# Minibinder recognition of a bacterial restriction endonuclease

The target was a bacterial restriction endonuclease.

Target sequence: MCRMSVLAPYNPLEKRHLAESVANALLHRPIEPLAPTQPFEGAGIYAIYYTGDFPAYAKVADKNRDGAFALPIYIGKADPMGGRRGGDFDAPHGRALWNRLADHAKSVAQADNLTSEDFACRFLAVDDVWIRMAERMLISWHFPVWNLVVDGFGNHDPGGRRATQYRSPWDVLHPGRTWAVKLADSGVTPEDISTKVATHLEARERAEQEKAAADEAAAKS

Starting minibinder sequence: QSSGYSLSERREILKEVLKQVVFVVFLLRNGGPSAPNEEKIEKFIEKMAKILRSLGYDVDGMDLYELMFFVSEELEEVEEELEEEEEEEQ

The two are predicted to dock like this:
């Protein structure tokens, strides 16, 4: 009788707890400027924070001022070489995380109505097995506006793509990325996007205010 | 891919499903007394599952977090396939 490898059933609850541990580790990292000045190696996850004066983001900036940095505007990841379908668990990660942060710094620097100094980040170099689940966890925890409402921040230059590609909401609201000017106009306006941002942040704020009131009431009893 | 949807259509449906699932998870973590109860969550899961089955996915028996991770992984796979098609056209 041949040796049989009995595979344990997949247990997403166990992976969830490990991913939560990685996500919490990110939130304990120090705040640094977007983009870190010294290159470093590794893949991983990151959170970007906004503190500036763009009107649609006032509620985001309010949560981040005075060193609080409580509400990321964007959660992202930098996968190792080979991405999701890469199989070499032990392969060098290169500078995937640093390069990704540098690309984001370039995007905000190019935007006509954003200021680079209004952005900061937390980042964590981490084993690629947990990067995707941890990023998804962080997105669900914070409900970040650039992940869920103002899509397209993370897009790459499409190169020689046909003109039928539509300009992302991010590039509509924050014009200036040179490659995005060439994309087709979707007909969505900055005002349409700002209204969706307001609705999103109001829903988020209402949920948090209800929880805070309940917690305060319990503590006083 | 087993449905009649194009890769682009599949991506857009998966993005919308993921956004709704993420919001429900957010409400459970942060919503206090107005967070959805178990019955509402079960109805929500069935609604999302119907959409995902129309795309050809087998999601029977998944809870909310399993659904979130499943949809996230499938969305990334579809996005990678779309990038590959675009590169071949260039």

All structures and effects on binding described here were computed rather than measured, and they may be mistaken.

## Helix 3 and its surroundings

Round 1 paired E66L and E77D, both in the binder's helix 3, and predicted affinity decreased sharply. E66 had rested against the target's P12, while E77 had no lasting partner. The variant could not be placed on the target with confidence, so no new contacts could explain the loss, and the starting design remained the parent sequence.

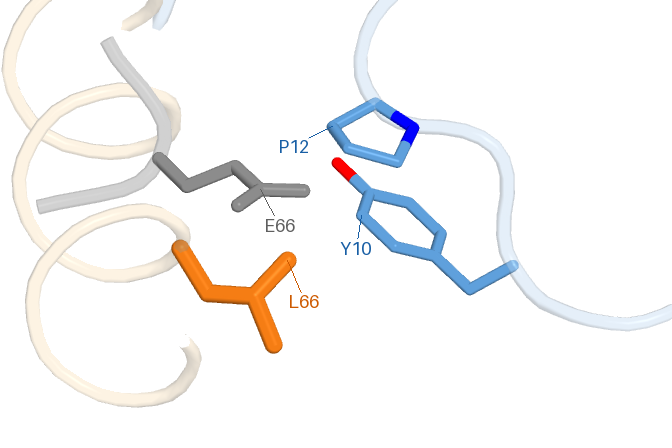
E66L near the target's Y10 and P12, with the variant laid onto the earlier pose (old side chain gray, new one orange, target residues blue). The close-ups each come from a single predicted structure, whose polar contacts are dashed; the discussion ignores those that don't recur across predictions.

In round 2, L27A in helix 1 and S72N in helix 3 were together predicted to be very harmful, and both were dropped. L27 had only grazed the target's A207, and alanine lost that touch. N72 lay against the target's R136, as serine had, and added a hydrogen bond to it. Elsewhere, the binder's E73 gained a salt bridge to target R132, while its N30 lost a hydrogen bond to the backbone of target W141. The new polar contacts evidently did not offset whatever the pair cost.

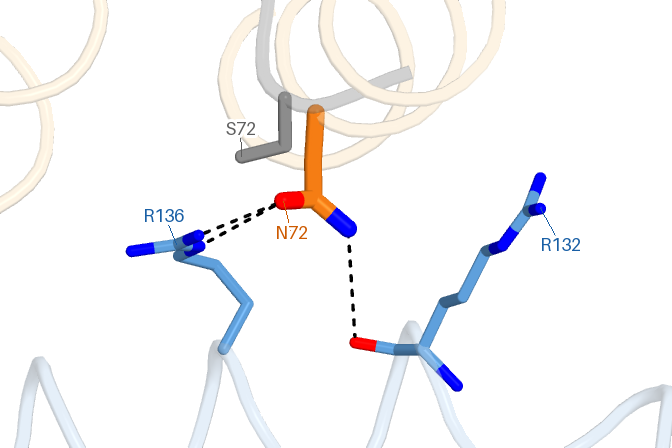
S72N with the target's R132 and R136.

## The end of helix 1, the adjoining loop and the acidic tail

Round 3 combined F26Y and E89R, and predicted affinity was essentially unchanged. The binder's F26, in helix 1, had packed against the target's H142, F143 and R204. Tyrosine kept these neighbours, reached target W141 and hydrogen-bonded to R204. Position 89, at the binder's tail, made no regular contact with either charge. The site appeared to accept a hydroxyl on the ring without rewarding it, and the parent sequence was kept.

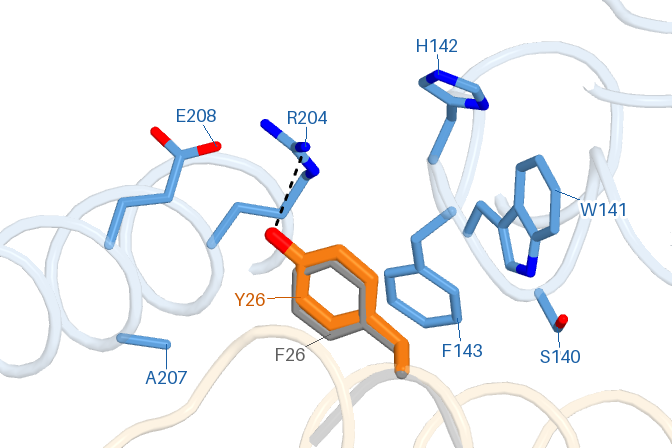
F26Y among the target's W141, H142, F143 and R204.

Predicted affinity decreased with R29V and G32Q in round 4. At position 29 in helix 1, valine leaned on the target's W141 just as arginine had. In the loop, G32 had scarcely met the target's K211, whereas glutamine packed against both A207 and K211. The binder's Y65 also lost touch with target M137. Valine's weaker preference for helices or the loss of a flexible glycine might have been responsible, and neither mutation was retained.

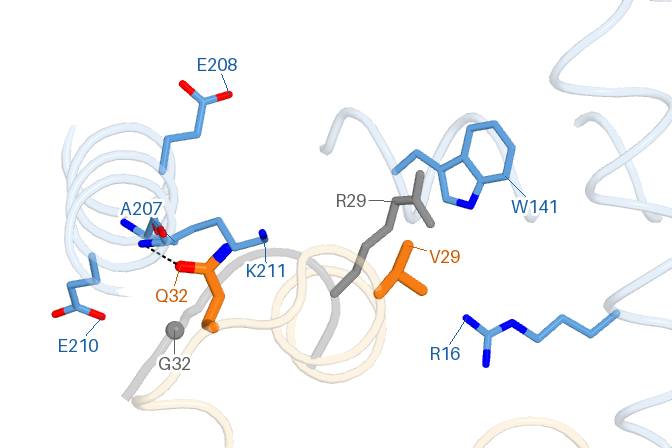
G32Q and R29V with the target's W141, A207 and K211.

Round 5 made the single mutation N30M, and predicted affinity increased. Asparagine, at the end of helix 1, had hydrogen-bonded to the backbone of the target's W141. Methionine gave up that bond and settled against A207, E208 and K211 on a target helix. Glutamate and lysine carry nonpolar methylene groups below their charged tips, so together with alanine they can form a ledge for a flexible, greasy side chain. Covering this ledge was apparently worth more than the hydrogen bond, and N30M entered the parent sequence.

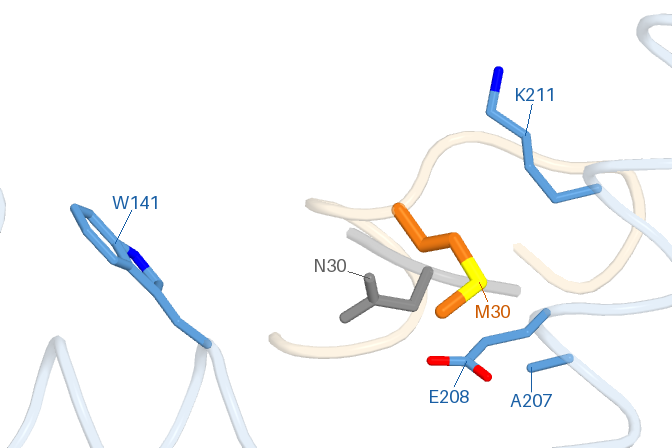
N30M with the target's W141, A207, E208 and K211.

E88A, in round 6, was predicted to be harmless but brought no gain. Neither glutamate nor alanine engaged the target from this spot near the end of helix 3, which probably explained the indifference. The parent sequence kept E88.

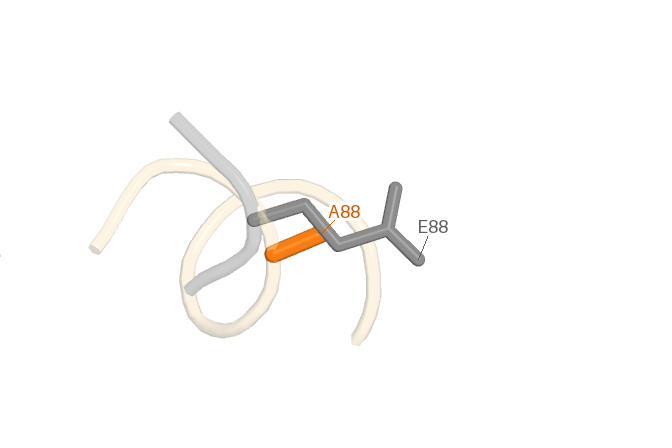
E88A, with no target residue near enough to be drawn.

Round 7 introduced P33K into the loop, leaving predicted affinity about level. Proline had touched the target's E210 and A214, and lysine kept only E210, without forming a salt bridge. The binder's S34 gained a backbone hydrogen bond to E210, and its F26 reached target A207. These gains and losses may have cancelled, and the mutation was not adopted in this round.

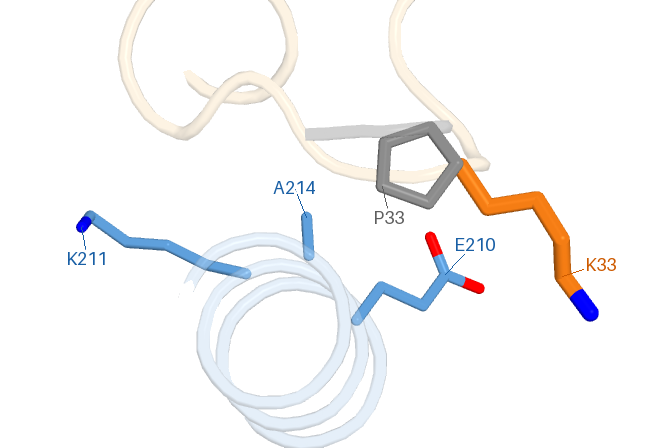
P33K beside the target's E210, K211 and A214.

Round 8 returned to F26Y, now with G31Y, and the combination was predicted to be strongly harmful. Y26 again hydrogen-bonded to the target's R204, but lacked the contact with W141 that F26 now made in the parent sequence. Y31 lay against target A207, where glycine had only brushed K211. The binder's M30 came away from K211, and its E86 lost a hydrogen bond to target Q165. Since F26Y had been tolerated in round 3, suspicion fell on the bulky ring at position 31, which may have disturbed the neighbouring methionine. The earlier test had used a different background, however, and both mutations were discarded.

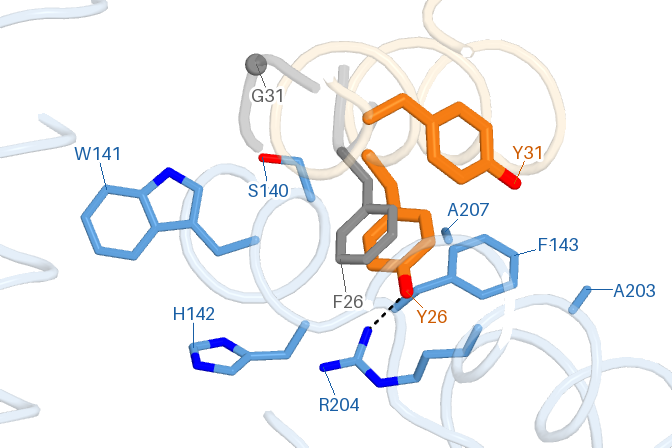
F26Y and G31Y with the target's W141, F143, R204 and A207.

With F26D and F69R in round 9, predicted affinity decreased steeply. The binder's F26 had nestled against the target's W141, F143 and R204, and its F69, in helix 3, against M133 and R136. No reliable pose emerged for the variant, which was set aside. Charged groups are costly to bury, and arginine at 69 would have faced another arginine, so either mutation could plausibly have done the damage.

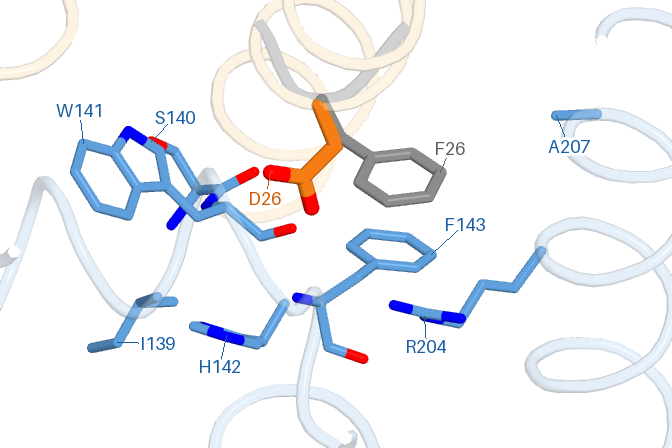
F26D near the target's W141, F143 and R204, with the variant laid onto the earlier pose.

Round 10 tested M30H with E76D, and a large decrease in predicted affinity followed. Histidine abandoned methionine's ledge on the target's A207, E208 and K211 and hydrogen-bonded to the W141 backbone, much as the original asparagine had. In helix 3, E76 had formed salt bridges with the target's K77 and R132, but the shorter aspartate held only R132, although it also moved clear of the like-charged target E135. The binder's E66 slipped off target P12. The result fitted the preference for nonpolar packing at position 30, though the lost salt bridge could also have mattered. M30 and E76 stayed.

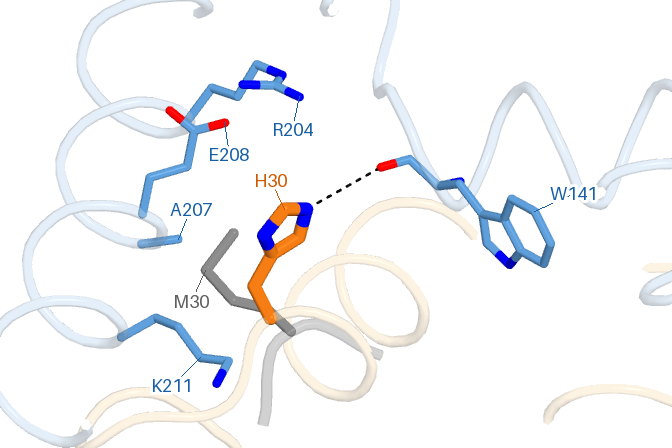
M30H with the target's W141, A207, E208 and K211.

## The nonpolar patch and the charged rim

In round 11, V22I together with P33K was predicted to be helpful. I22, in helix 1, occupied the same patch as valine, formed by the target's I139, S140, F143 and L148. K33 gave up proline's contact with target A214 and hydrogen-bonded through its backbone to E210, which proline, lacking an amide hydrogen, cannot do as a donor. As in round 7, the binder's S34 gained a backbone bond to E210 and its F26 reached A207, while the binder's contacts from Y65 to target M137 and from E86 to target Q165 lapsed. Because P33K alone had been neutral, the gain probably depended on isoleucine's extra carbon filling the patch more snugly, possibly with help from the loop. Both mutations joined the parent sequence.

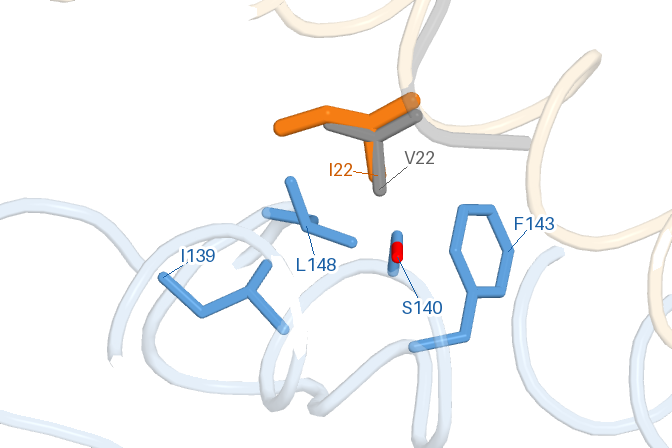
V22I against the target's I139, S140, F143 and L148.

E86S made no appreciable difference to predicted affinity in round 12. Glutamate, late in helix 3, had hovered near the target's R161, R162 and Q165, while serine rested on R161. This peripheral contact seemed to count for little, and the mutation was not kept.

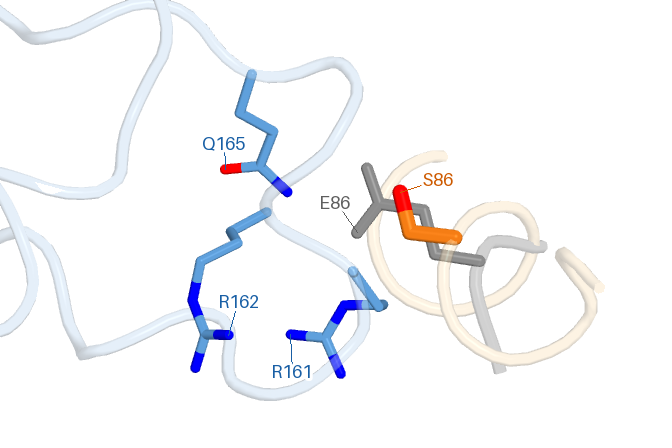
E86S near the target's R161, R162 and Q165.

Round 13 brought G32D and E83K, which were predicted to be severely harmful as a pair. The binder's G32 had lightly touched target E210, and its E83, in helix 3, target R161. Neither replacement held a contact. The binder's K19 lost its salt bridge to target D151, and K33 its backbone bond to E210. On helix 3, F69 left target M137 and met target K15, while Y65 regained M137. Each mutation put a like charge near a former neighbour, so repulsion was a possible cause, as was the loss of glycine, which this round shared with round 4. The parent sequence stood.

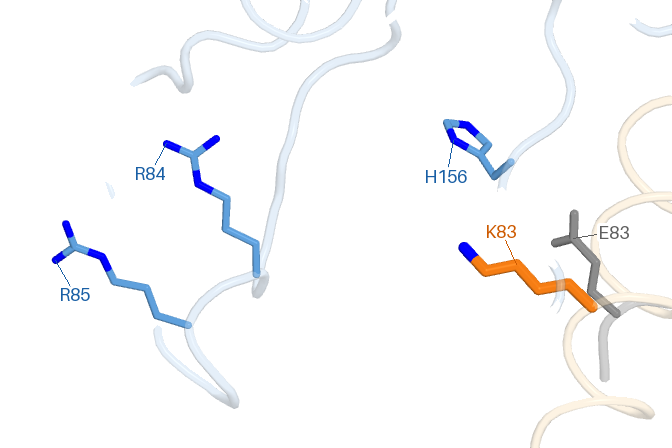
E83K with the target's R84, R85 and H156.

Round 14 tried E79S in helix 3, and predicted affinity held steady. Neither side chain had a persistent partner on the target. The binder's Y65 recovered its contact with target M137 without evident benefit, and E79 was retained.

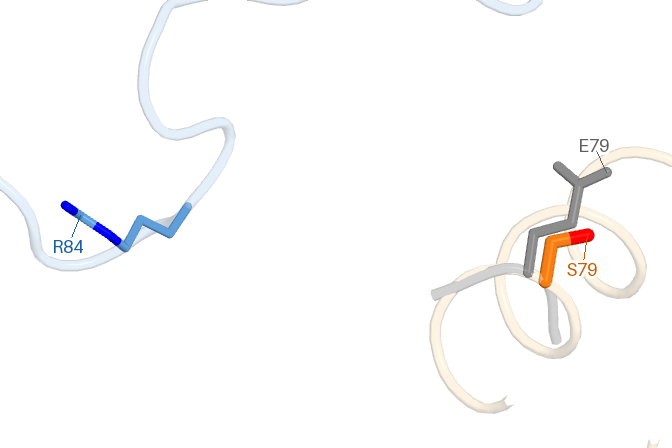
E79S near the target's R84.

E80Q and E86Y, in round 15, were likewise predicted to be harmless. Q80 lay against the target's R84, where glutamate had skimmed G83, R84 and R85, and Y86 only grazed target R162 and Q165. Despite the nearby arginines, these acids of helix 3 appeared dispensable. With nothing gained, the parent sequence was unchanged.

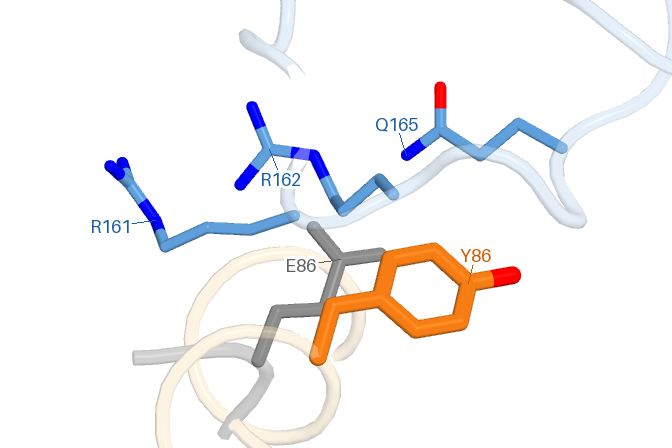
E86Y beside the target's R161, R162 and Q165.

In round 16, the loop mutation S34R decreased predicted affinity. Serine had hydrogen-bonded to the target's E210 through both backbone and side chain. Arginine kept the backbone bond, packed against E210 and formed a salt bridge with it, but also approached the positively charged target R206. The binder's F26 and F69 lost contact with target W141 and M137, respectively, although Y65 regained M137. Repulsion and disturbed packing seemed to outweigh the salt bridge, so serine remained.

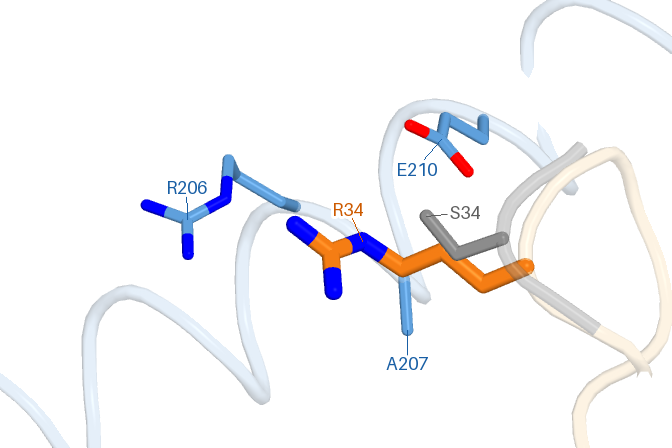
S34R with the target's R206, A207 and E210.

## Along helix 1

Round 17 combined L18D and R29H, and predicted affinity increased. L18 had made only glancing contact with the target's R136, whereas aspartate formed a salt bridge with it. H29 packed against target W141, as arginine had, and the binder's Y65 returned to target M137. An acid suits a neighbouring arginine, and a histidine ring can sit well against tryptophan, but neither mutation was tested alone. Both were carried into the parent sequence.

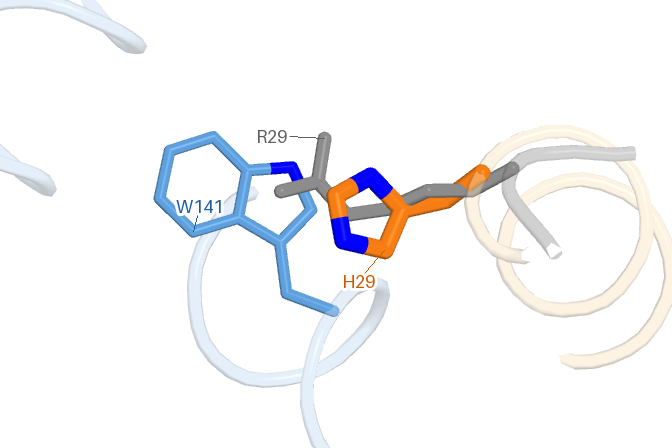
R29H against the target's W141.

Round 18 paired K19R with E89A, and predicted affinity hardly moved. The binder's K19 had hydrogen-bonded to the backbone of target L148, packed against that residue and formed a salt bridge with target D151. Arginine preserved only the hydrogen bond, while position 89 stayed out of contact. A new salt bridge from the binder's E86 to target R161 may have compensated. Neither mutation was adopted.

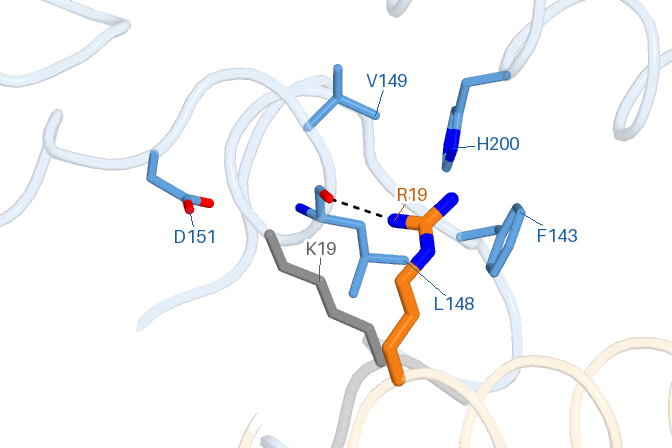
K19R with the target's F143, L148 and D151.

## What the target wants from a binder

The best design overall came from round 17 and carried L18D, V22I, R29H, N30M and P33K. Its modelled interface was confident, and its predicted affinity was far higher than that of the starting design.

Final sequence: QSSGYSLSERREILKEVDKQVIFVVFLLHMGGKSAPNEEKIEKFIEKMAKILRSLGYDVDGMDLYELMFFVSEELEEVEEELEEEEEEEQ

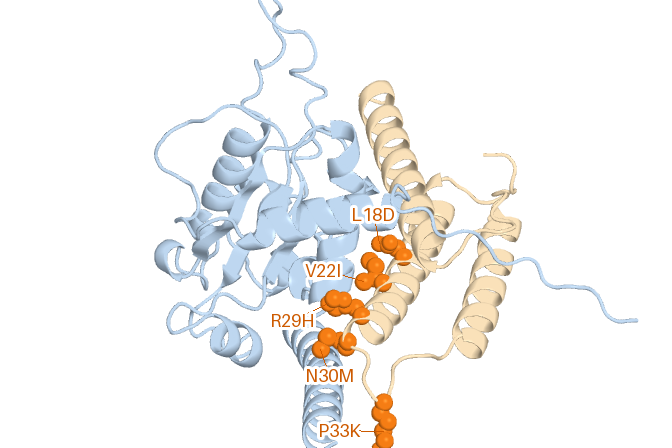
The final complex, with the target pale blue, the binder pale orange and the side chains that differ from the start shown as orange spheres.

The predictions favored a nonpolar face on binder helix 1: isoleucine at 22 for the target's I139, F143 and L148, an aromatic ring at 26 against W141, F143 and R204, and methionine at 30 across A207, E208 and K211. The preference for methionine had the clearest support, since it was tested alone. On helix 3, the binder's Y65, M68 and F69 covered the target's surface around M133, R136, M137 and S140, although their individual contributions were not established.

Around this core, the favored design matched charges, with binder D18 facing target R136, binder E76 facing target K77 and R132, and binder K15 and K19 facing target D151. It also placed histidine at 29 against the target's W141 and a small serine at 34 to hydrogen-bond with target E210. Binder positions 79, 80, 86, 88 and 89 tolerated the substitutions tried.

The predictions argued against arginine at 34, near the target's R206, and against polar residues at 30. Less certainly, because these mutations came in pairs, they also disfavored charges in place of the binder's F26 and F69, shortening E76, and replacing the loop glycines at 31 and 32. An added hydrogen bond or salt bridge did not reliably raise predicted affinity, particularly when the packing around it suffered.